Scientist: A phenylalanine sits on a strand of the target, beside a helical patch of leucines. The target is a bacterial type II toxin-antitoxin system toxin of the RelE/ParE family, and the binder is a nanobody, numbered sequentially along its chain.

Target: MNHHILFTPQALEDLAQLDTPVAKRIIEKIQWLAEHLDQIQPETLTGAFANLYKLRVGHWRILYTIDAAQSQLTIHVIAHRRNVYKT

Starting nanobody: QVQLQESGGGLVQAGGSLRLSCAASGSISGMFQMTWYRQAPGKQREWVATMDSYGGLQYASSVEGRFTLSRDNAKNTVYLQMNSLKPEDTAVYYCNLLDKRGFYWGQGTQVTVSS

Predicted complex (target, then binder):
């Protein structure tokens, strides 16, 4: 199943701070995720962040949500792995 | 590969208006988002406004109510209407296309707002 990909303003700002090759690699993995969501078990953040998922790309972490009813994958944050501990 | 060309920048007095254009050399159907960023000297590039593939519009709080995105599908062009310009809007404005194949930048257009 293929999901529509939407980047939040925060995620767009995060992308703009990255070197072009890094941003391209992250976008490629997000595209792969959108095409394969129904075949994988997304990695959750525990606790109060139910429905917030994490995708790993090298040293980077992509925090996202899934709206199955709208077939939408929303990218919220793109951050270095050390900054993903919050909550 | 898509090439993007910004135009419409220039020098304007505070309170004035400019219209920026971002023309794509190829189809923009299937894009995720088209976004304007800006970069002032010595600062990081910052997000300004975005149009998603469903026509949804979002603006940075610093420009909301003053800037308006629009699109001409026949010309594969996105416009940024900038009204009530302030000196702090002075920057190089970059158009960006985000789609399945990558994250494409134009060359930028200078906007200078004098007080």
């Amino acid at each position: 199943m293929n999901h529509h990909i939407l980047f939040t303003p925060q995620a767009l700002e995060d992308l703009a701070q990255l070197d072009t090759p890094v941003a391209k690699r992250i976008i490629e993995k997000i595209q792969w995720l959108a095409e394969h969501l129904d075949q994988i078990q997304p990695e959750t953040l525990t606790g109060a962040f139910a429905n917030l998922y994490k995708l790993r790309v090298g040293h980077w972490r992509i925090l996202y949500t899934i709206d199955a009813a709208q077939s939408q994958l929303t990218i919220h944050v793109i951050a270095h792995r050390r900054n993903v501990y919050k909550t | 590969q898509v090439q993007l060309q910004e135009s419409g920048g220039g020098l304007v007095q505070a309170g004035g208006s400019l219209r920026l254009s971002c023309a794509a050399s190829g189809s923009i159907s299937g894009m995720f988002q088209m976004t304007w960023y800006r970069q002032a000297p010595g600062k990081q590039r910052e997000w300004v406004a975005t149009m998603d593939s469903y026509g949804g519009l979002q603006y940075a709080s610093s420009v909301e109510g003053r800037f308006t995105l629009s699109r001409d599908n026949a010309k594969n062009t996105v416009y940024l209407q900038m009204n009530s310009l302030k000196p702090e809007d002075t920057a190089v404005y970059y158009c960006n296309l985000l789609d399945k194949r990558g994250f494409y930048w134009g060359q930028g257009t200078q906007v200078t707002v004098s007080s």

Colleague: That is the target's Phe7. All structures and effects here come from computation, not from experiment.

Scientist: What does the variant F32S/R101Y do? The binder's Phe32, in CDR1, rests on the target's Ile5, while Arg101, in CDR3, grazes the target's Lys24.

Colleague: It is predicted to impair binding severely, and no reliable complex emerges. Serine may be too small and polar to cover Ile5, but either mutation could be responsible.

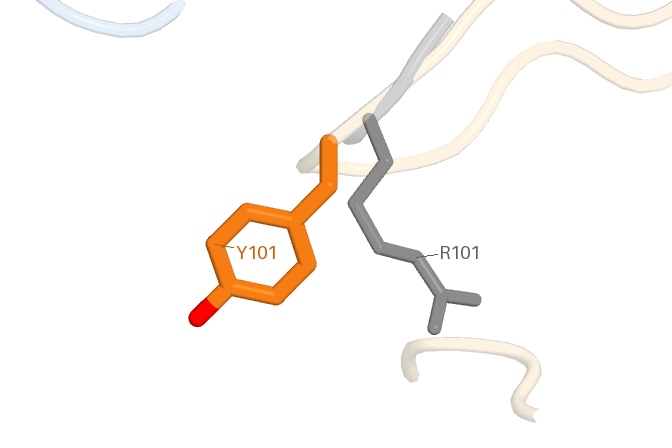
R101Y, with the old side chain gray and the new one orange; target residues, blue in these close-ups, are too distant to appear here. These views use one predicted model apiece and draw its polar contacts as dashes; the description keeps to bonds found in a majority of the models.

Scientist: And F103L? Phe103, in CDR3, lies against the target's Leu15, Ala16 and Ile27.

Colleague: That is predicted to be neutral. Leucine keeps Leu15 and Ala16 but loses Ile27. The binder's Arg45 gains a salt bridge to Glu13 while its Tyr37 lets go of Leu12 and Ala16, so the changes may cancel.

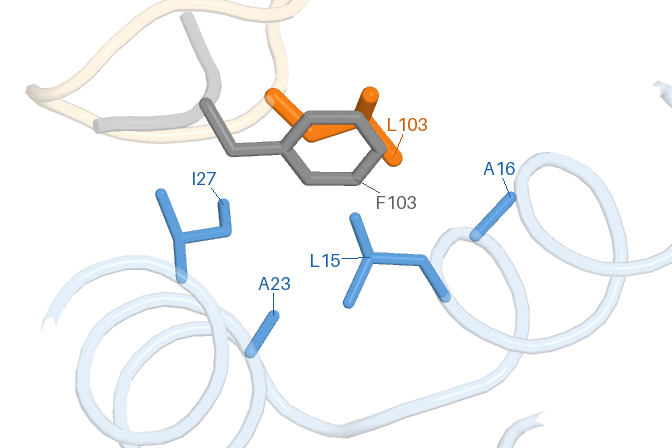
F103L beside the target's Leu15, Ala16 and Ile27.

Scientist: What about F32Y/T50V/F103L? Besides the two phenylalanines, it changes CDR2's Thr50, which touches the target's Leu12.

Colleague: Predicted affinity is about the same. Leu103 holds Leu15 and Ala16, while neither Tyr32 nor Val50 makes a lasting contact. The Arg45 salt bridge reappears and may compensate.

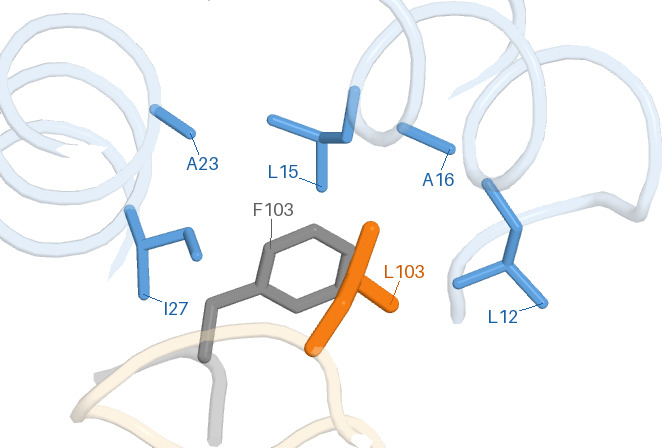
F103L near the target's Leu12, Leu15 and Ala16.

Scientist: Take S53Y/G102F. Ser53, in CDR2, only brushes the target's His4, and Gly102, in CDR3, its Ile27.

Colleague: The pair is expected to hurt badly, leaving no dependable pose. Perhaps one of these small residues leaves no room for a ring.

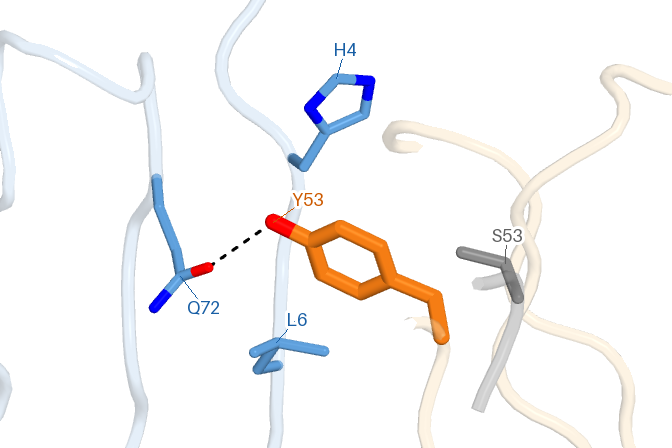
S53Y near the target's His4, Leu6 and Gln72.

Scientist: Suppose F32K alone replaces the ring that covers Ile5?

Colleague: Predicted affinity is far lower, with no credible docking. Tyr32 lost that contact in a tolerated variant, so the likelier problem is a charge beside the target's nonpolar Ile5 and Phe7.

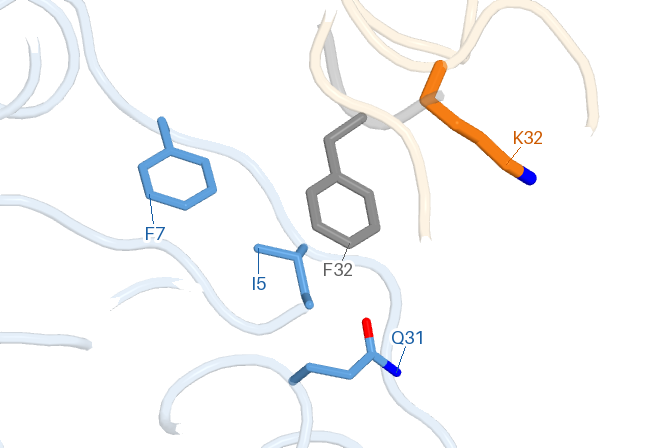
F32K laid onto the earlier pose, near the target's Ile5, Phe7 and Gln31.

Scientist: How does F32I/Y54T fare? Phe32 contacts Ile5, and Tyr54, in CDR2, leans on the target's His4.

Colleague: It is predicted to improve binding and becomes the parent sequence. Ile32 reaches Phe7 and Gln31 as well as Ile5, and Thr54 keeps His4. The binder's Arg45 pairs with Glu13, though its Tyr37 and Thr50 lose contacts. A branched hydrophobic residue may fit the strand better, but the two mutations share the credit.

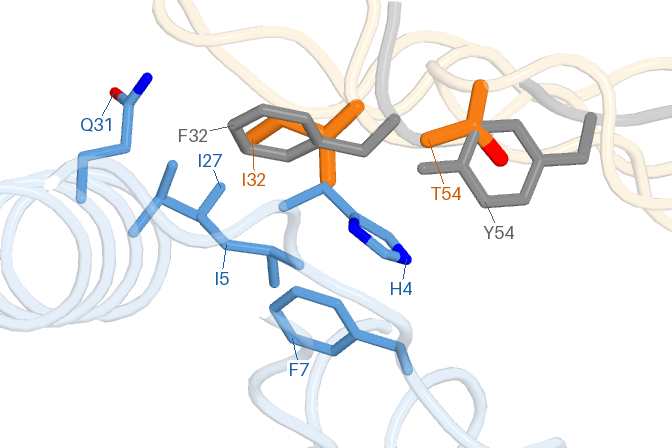
F32I/Y54T with the target's His4, Ile5, Phe7 and Gln31.

Scientist: And K100G? In this parent sequence, CDR3's Lys100 just skims the target's Ile27 and Gln31.

Colleague: It is predicted to be deleterious. Glycine skims the same residues, and the binder's Gln33 even gains contact with Leu6, so the contacts don't explain the result.

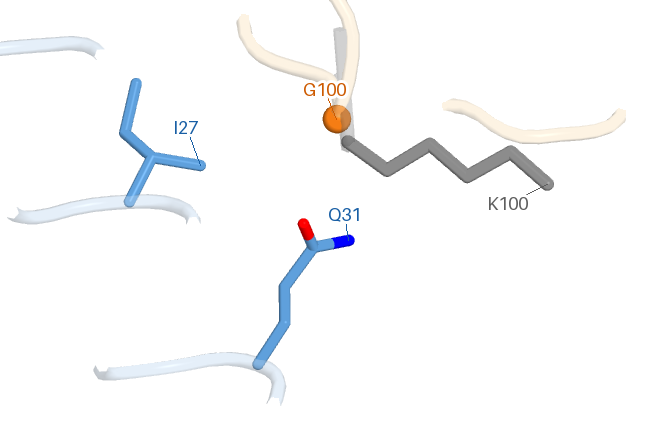
K100G near the target's Ile27 and Gln31.

Scientist: What happens with I32T/L98Q/G102T? Ile32 touches Ile5, Phe7 and Gln31, CDR3's Leu98 nestles among the target's Phe7, Leu15 and Ile27, and Gly102 grazes Ile27.

Colleague: Predicted affinity falls sharply, and the complex is no longer modelled with confidence. Polar groups at 32 and 98 plausibly spoil the hydrophobic center, although Thr102 could contribute.

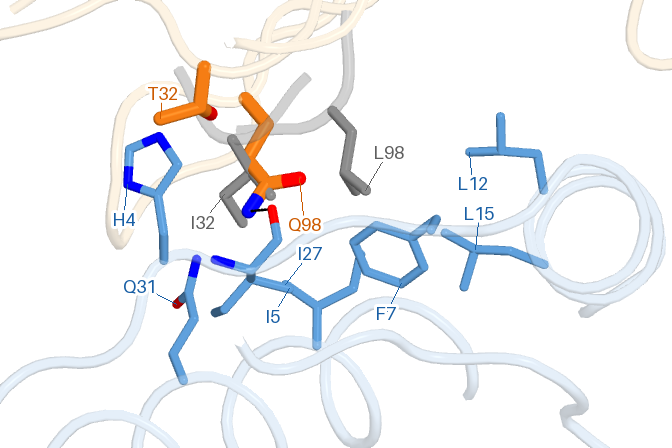
L98Q and I32T around the target's Ile5, Phe7, Leu15 and Ile27.

Scientist: Consider T54Y/K100G/F103L. Thr54 meets His4, Lys100 lightly touches Ile27 and Gln31, and Phe103 now covers Leu15 and Ala16.

Colleague: This is expected to hurt. Tyr54 keeps His4, Gly100 stays peripheral, and Leu103 adds Leu12. The contacts offer no clear cause, though K100G was already unfavorable by itself.

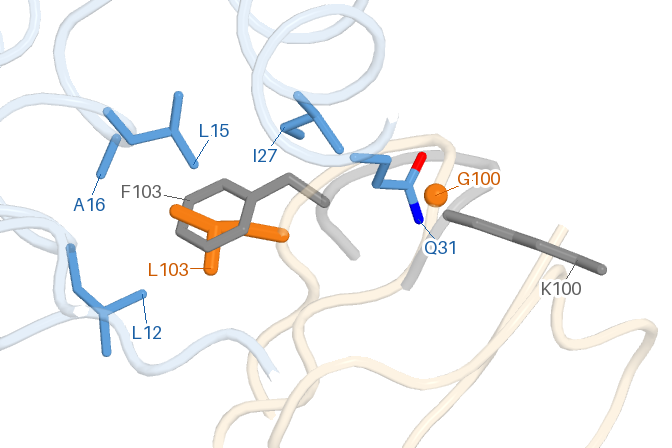
F103L and K100G near the target's Leu12, Leu15, Ala16 and Gln31.

Scientist: And D52K/D99E/F103R? CDR2's Asp52 is in slight contact with the target's His4 and Leu6, and CDR3's Asp99 with Ile27, while Phe103 sits on Leu15 and Ala16.

Colleague: It is predicted to be strongly deleterious, with no trustworthy pose. Arginine's charge on that nonpolar helix face is a likely culprit, but it isn't tested separately.

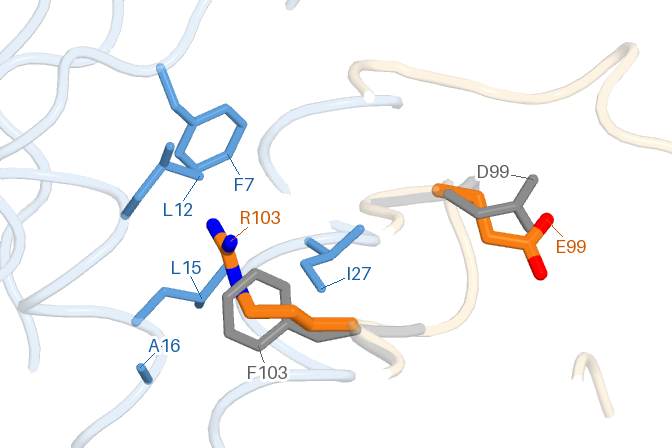
F103R and D99E laid onto the earlier pose, near the target's Leu15, Ala16 and Ile27.

Scientist: What of Q33I/Q58W/G102V? Gln33, in CDR1, lies against the target's Phe7 and hydrogen-bonds to its backbone. CDR2's Gln58 brushes Leu6, and Gly102 brushes Ile27.

Colleague: Predicted affinity is much lower, and no convincing arrangement forms. Isoleucine's side chain cannot make that hydrogen bond, and the other two mutations add bulk. Any of these could matter.

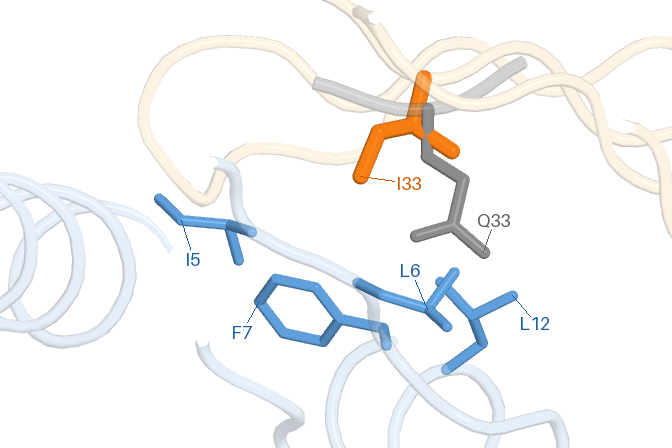
Q33I laid onto the earlier pose, beside the target's Leu6 and Phe7.

Scientist: What if F103I alone replaces the ring on Leu15 and Ala16?

Colleague: That is expected to help, and it gives the new parent sequence. Ile103 keeps both contacts and adds Leu12. The binder's Leu98 also reaches Leu12 and its Tyr37 meets Glu13, while Ile32 loses Phe7. Closer packing along the helix probably outweighs that loss.

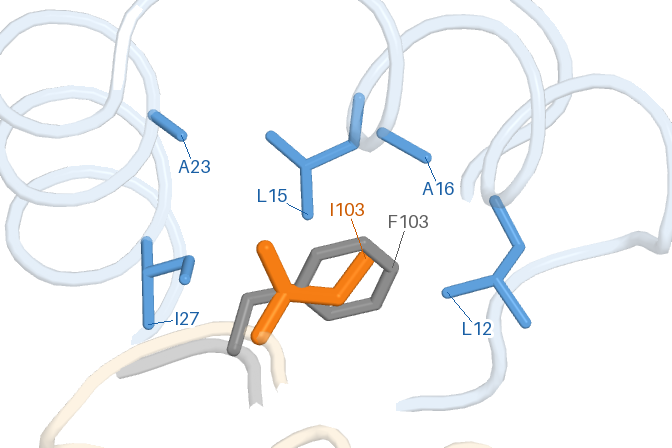
F103I against the target's Leu12, Leu15 and Ala16.

Scientist: Then Q33F/S53T/I103V? Gln33 bonds to the Phe7 backbone, Ser53 grazes His4, and Ile103 spans Leu12, Leu15 and Ala16.

Colleague: The variant is predicted to impair binding greatly and has no reliable pose. Losing the glutamine's hydrogen bond may be the cause, or valine may be too short for the helix.

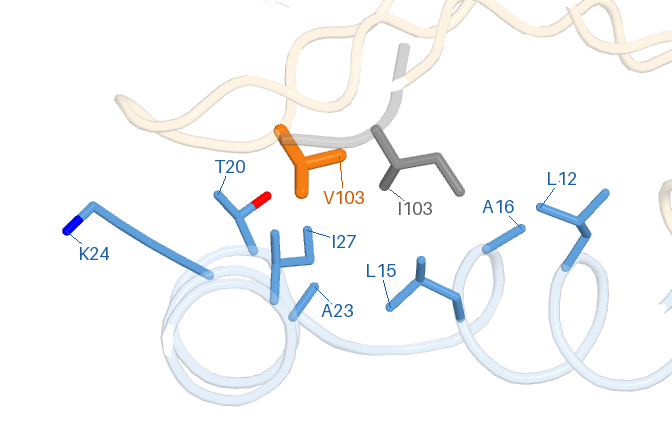
I103V near the target's Leu12, Leu15 and Ala16.

Scientist: How about D52W, where the aspartate hardly touches His4 and Leu6?

Colleague: It is expected to hurt a great deal. Trp52 does settle on Leu6, but the binder's Ile103 loses Leu12 and its Tyr37 loses Glu13. The large ring may nudge the nanobody away from the helix.

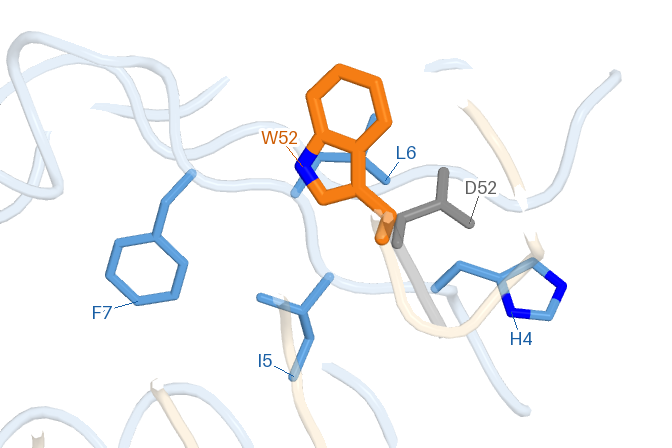
D52W beside the target's His4 and Leu6.

Scientist: And R101N, given that Arg101 only brushes the target's Lys24?

Colleague: Predicted affinity is essentially unchanged, so the parent sequence stays. Asn101 hydrogen-bonds to Lys24, and the binder's Ile32 regains Phe7. A bond at the rim competes with water, which may be why it adds little.

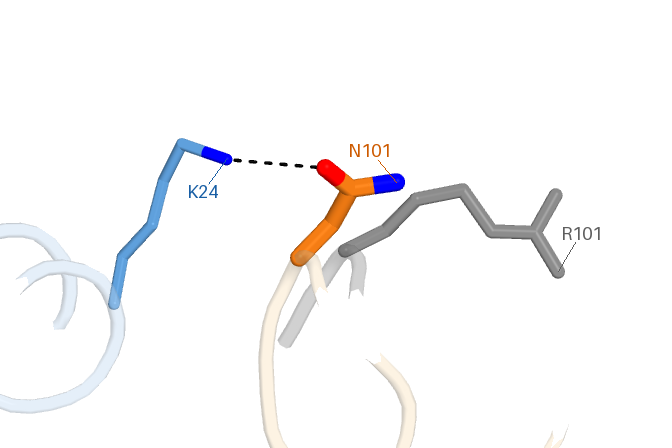
R101N with the target's Lys24.

Scientist: What does D99E/G102L/I103L do? Asp99 and Gly102 each skim Ile27, and Ile103 covers Leu12, Leu15 and Ala16.

Colleague: It is predicted to be highly deleterious. Glu99 finds no steady partner, Leu102 presses on Lys24, and Leu103 loses Leu12, though Ile32 regains Phe7. Every variant replacing Gly102 fares badly, suggesting the loop needs glycine, but each carries other mutations too.

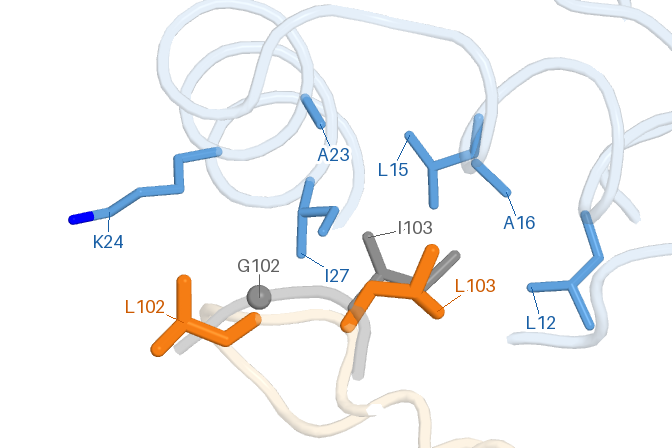
I103L and G102L near the target's Leu15, Ala16 and Lys24.

Scientist: And K100G/R101N/I103F? Lys100 grazes Ile27 and Gln31, Arg101 grazes Lys24, and Ile103 rests on Leu12, Leu15 and Ala16.

Colleague: Predicted affinity is higher, making this the parent sequence. Phe103 holds all three helix residues, Asn101 hydrogen-bonds to Lys24, and Gly100 stays marginal. The binder's Ile32 recovers Phe7, while its Thr35 and Tyr37 lose helix contacts. Earlier, K100G was unfavorable, R101N neutral and isoleucine preferred at 103, so the mutations seem to depend on one another. Glycine may let the loop seat its neighbors differently.

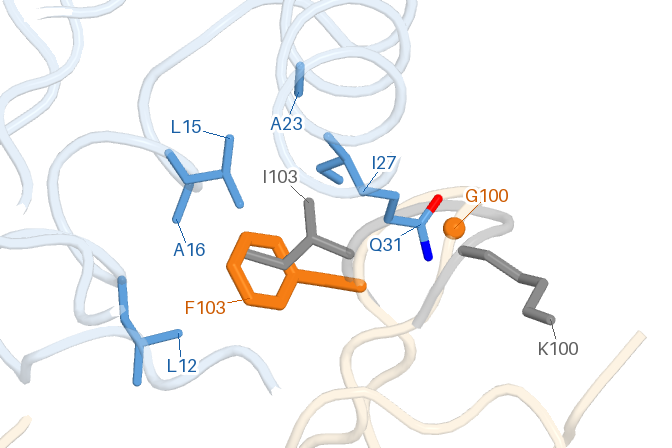
I103F and K100G near the target's Leu12, Leu15, Ala16 and Gln31.

Scientist: What about Q33F/T35I? Gln33 touches Phe7 and bonds to its backbone, and Thr35, also in CDR1, barely reaches Leu12.

Colleague: It is predicted to impair binding markedly. Phe33 contacts Phe7 without the hydrogen bond, and Ile35 contacts Leu12, but the nanobody shifts. Its Gln58 now bonds to the Phe7 backbone, while Ile32 loses Ile5 and Phe7, and Leu98 loses Phe7. Added bulk and the missing glutamine may both displace it.

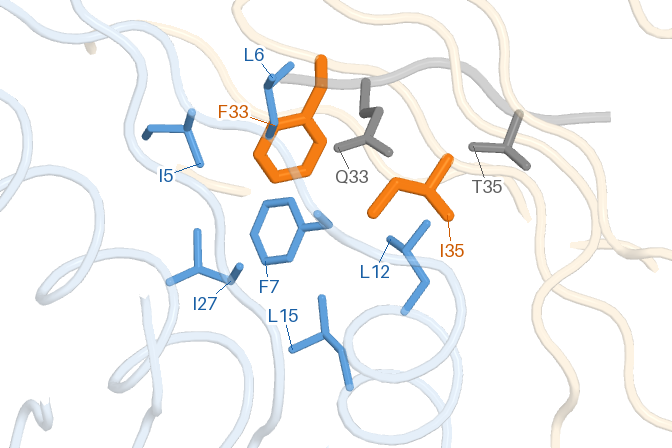
Q33F/T35I near the target's Ile5, Phe7 and Leu12.

Scientist: Which design comes out best overall?

Colleague: The one carrying F32I/Y54T/K100G/R101N, with position 103 back to phenylalanine. Its interface is confidently modelled, and its predicted affinity is far higher than the starting design's.

Final nanobody: QVQLQESGGGLVQAGGSLRLSCAASGSISGMIQMTWYRQAPGKQREWVATMDSTGGLQYASSVEGRFTLSRDNAKNTVYLQMNSLKPEDTAVYYCNLLDGNGFYWGQGTQVTVSS

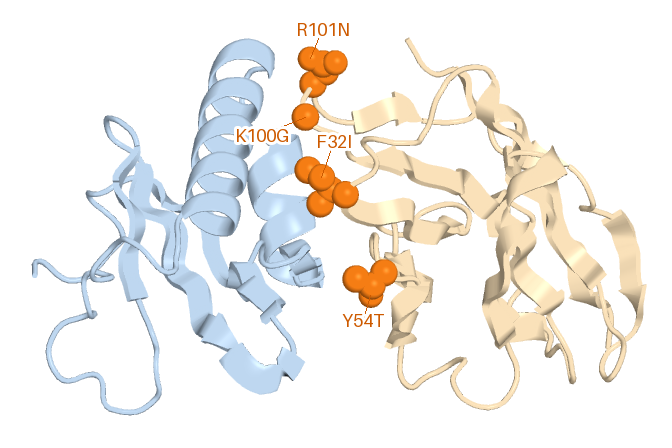
The final complex, with the target pale blue, the binder pale orange and side chains that differ from the start as orange spheres.

Scientist: So what does this target want from a binder?

Colleague: The predictions favor hydrophobic cover across strand and helix: the binder's Ile32 on Ile5 and Phe7, Leu98 on Phe7 and Leu15, and phenylalanine or isoleucine at 103, depending on the loop, over Leu12, Leu15 and Ala16. They favor keeping Gln33 for its hydrogen bond to the Phe7 backbone. Around the edge, the binder's Trp47 meets Pro9, Thr54 meets His4, and Asn101 bonds to Lys24, with Gly100 favored only alongside Asn101 and Phe103.

They disfavor lysine at 32 and tryptophan at 52. From combined mutations only, they also argue against polar or charged residues at 98 and 103, hydrophobic replacements for Gln33, and enlarging Ser53 or Gly102.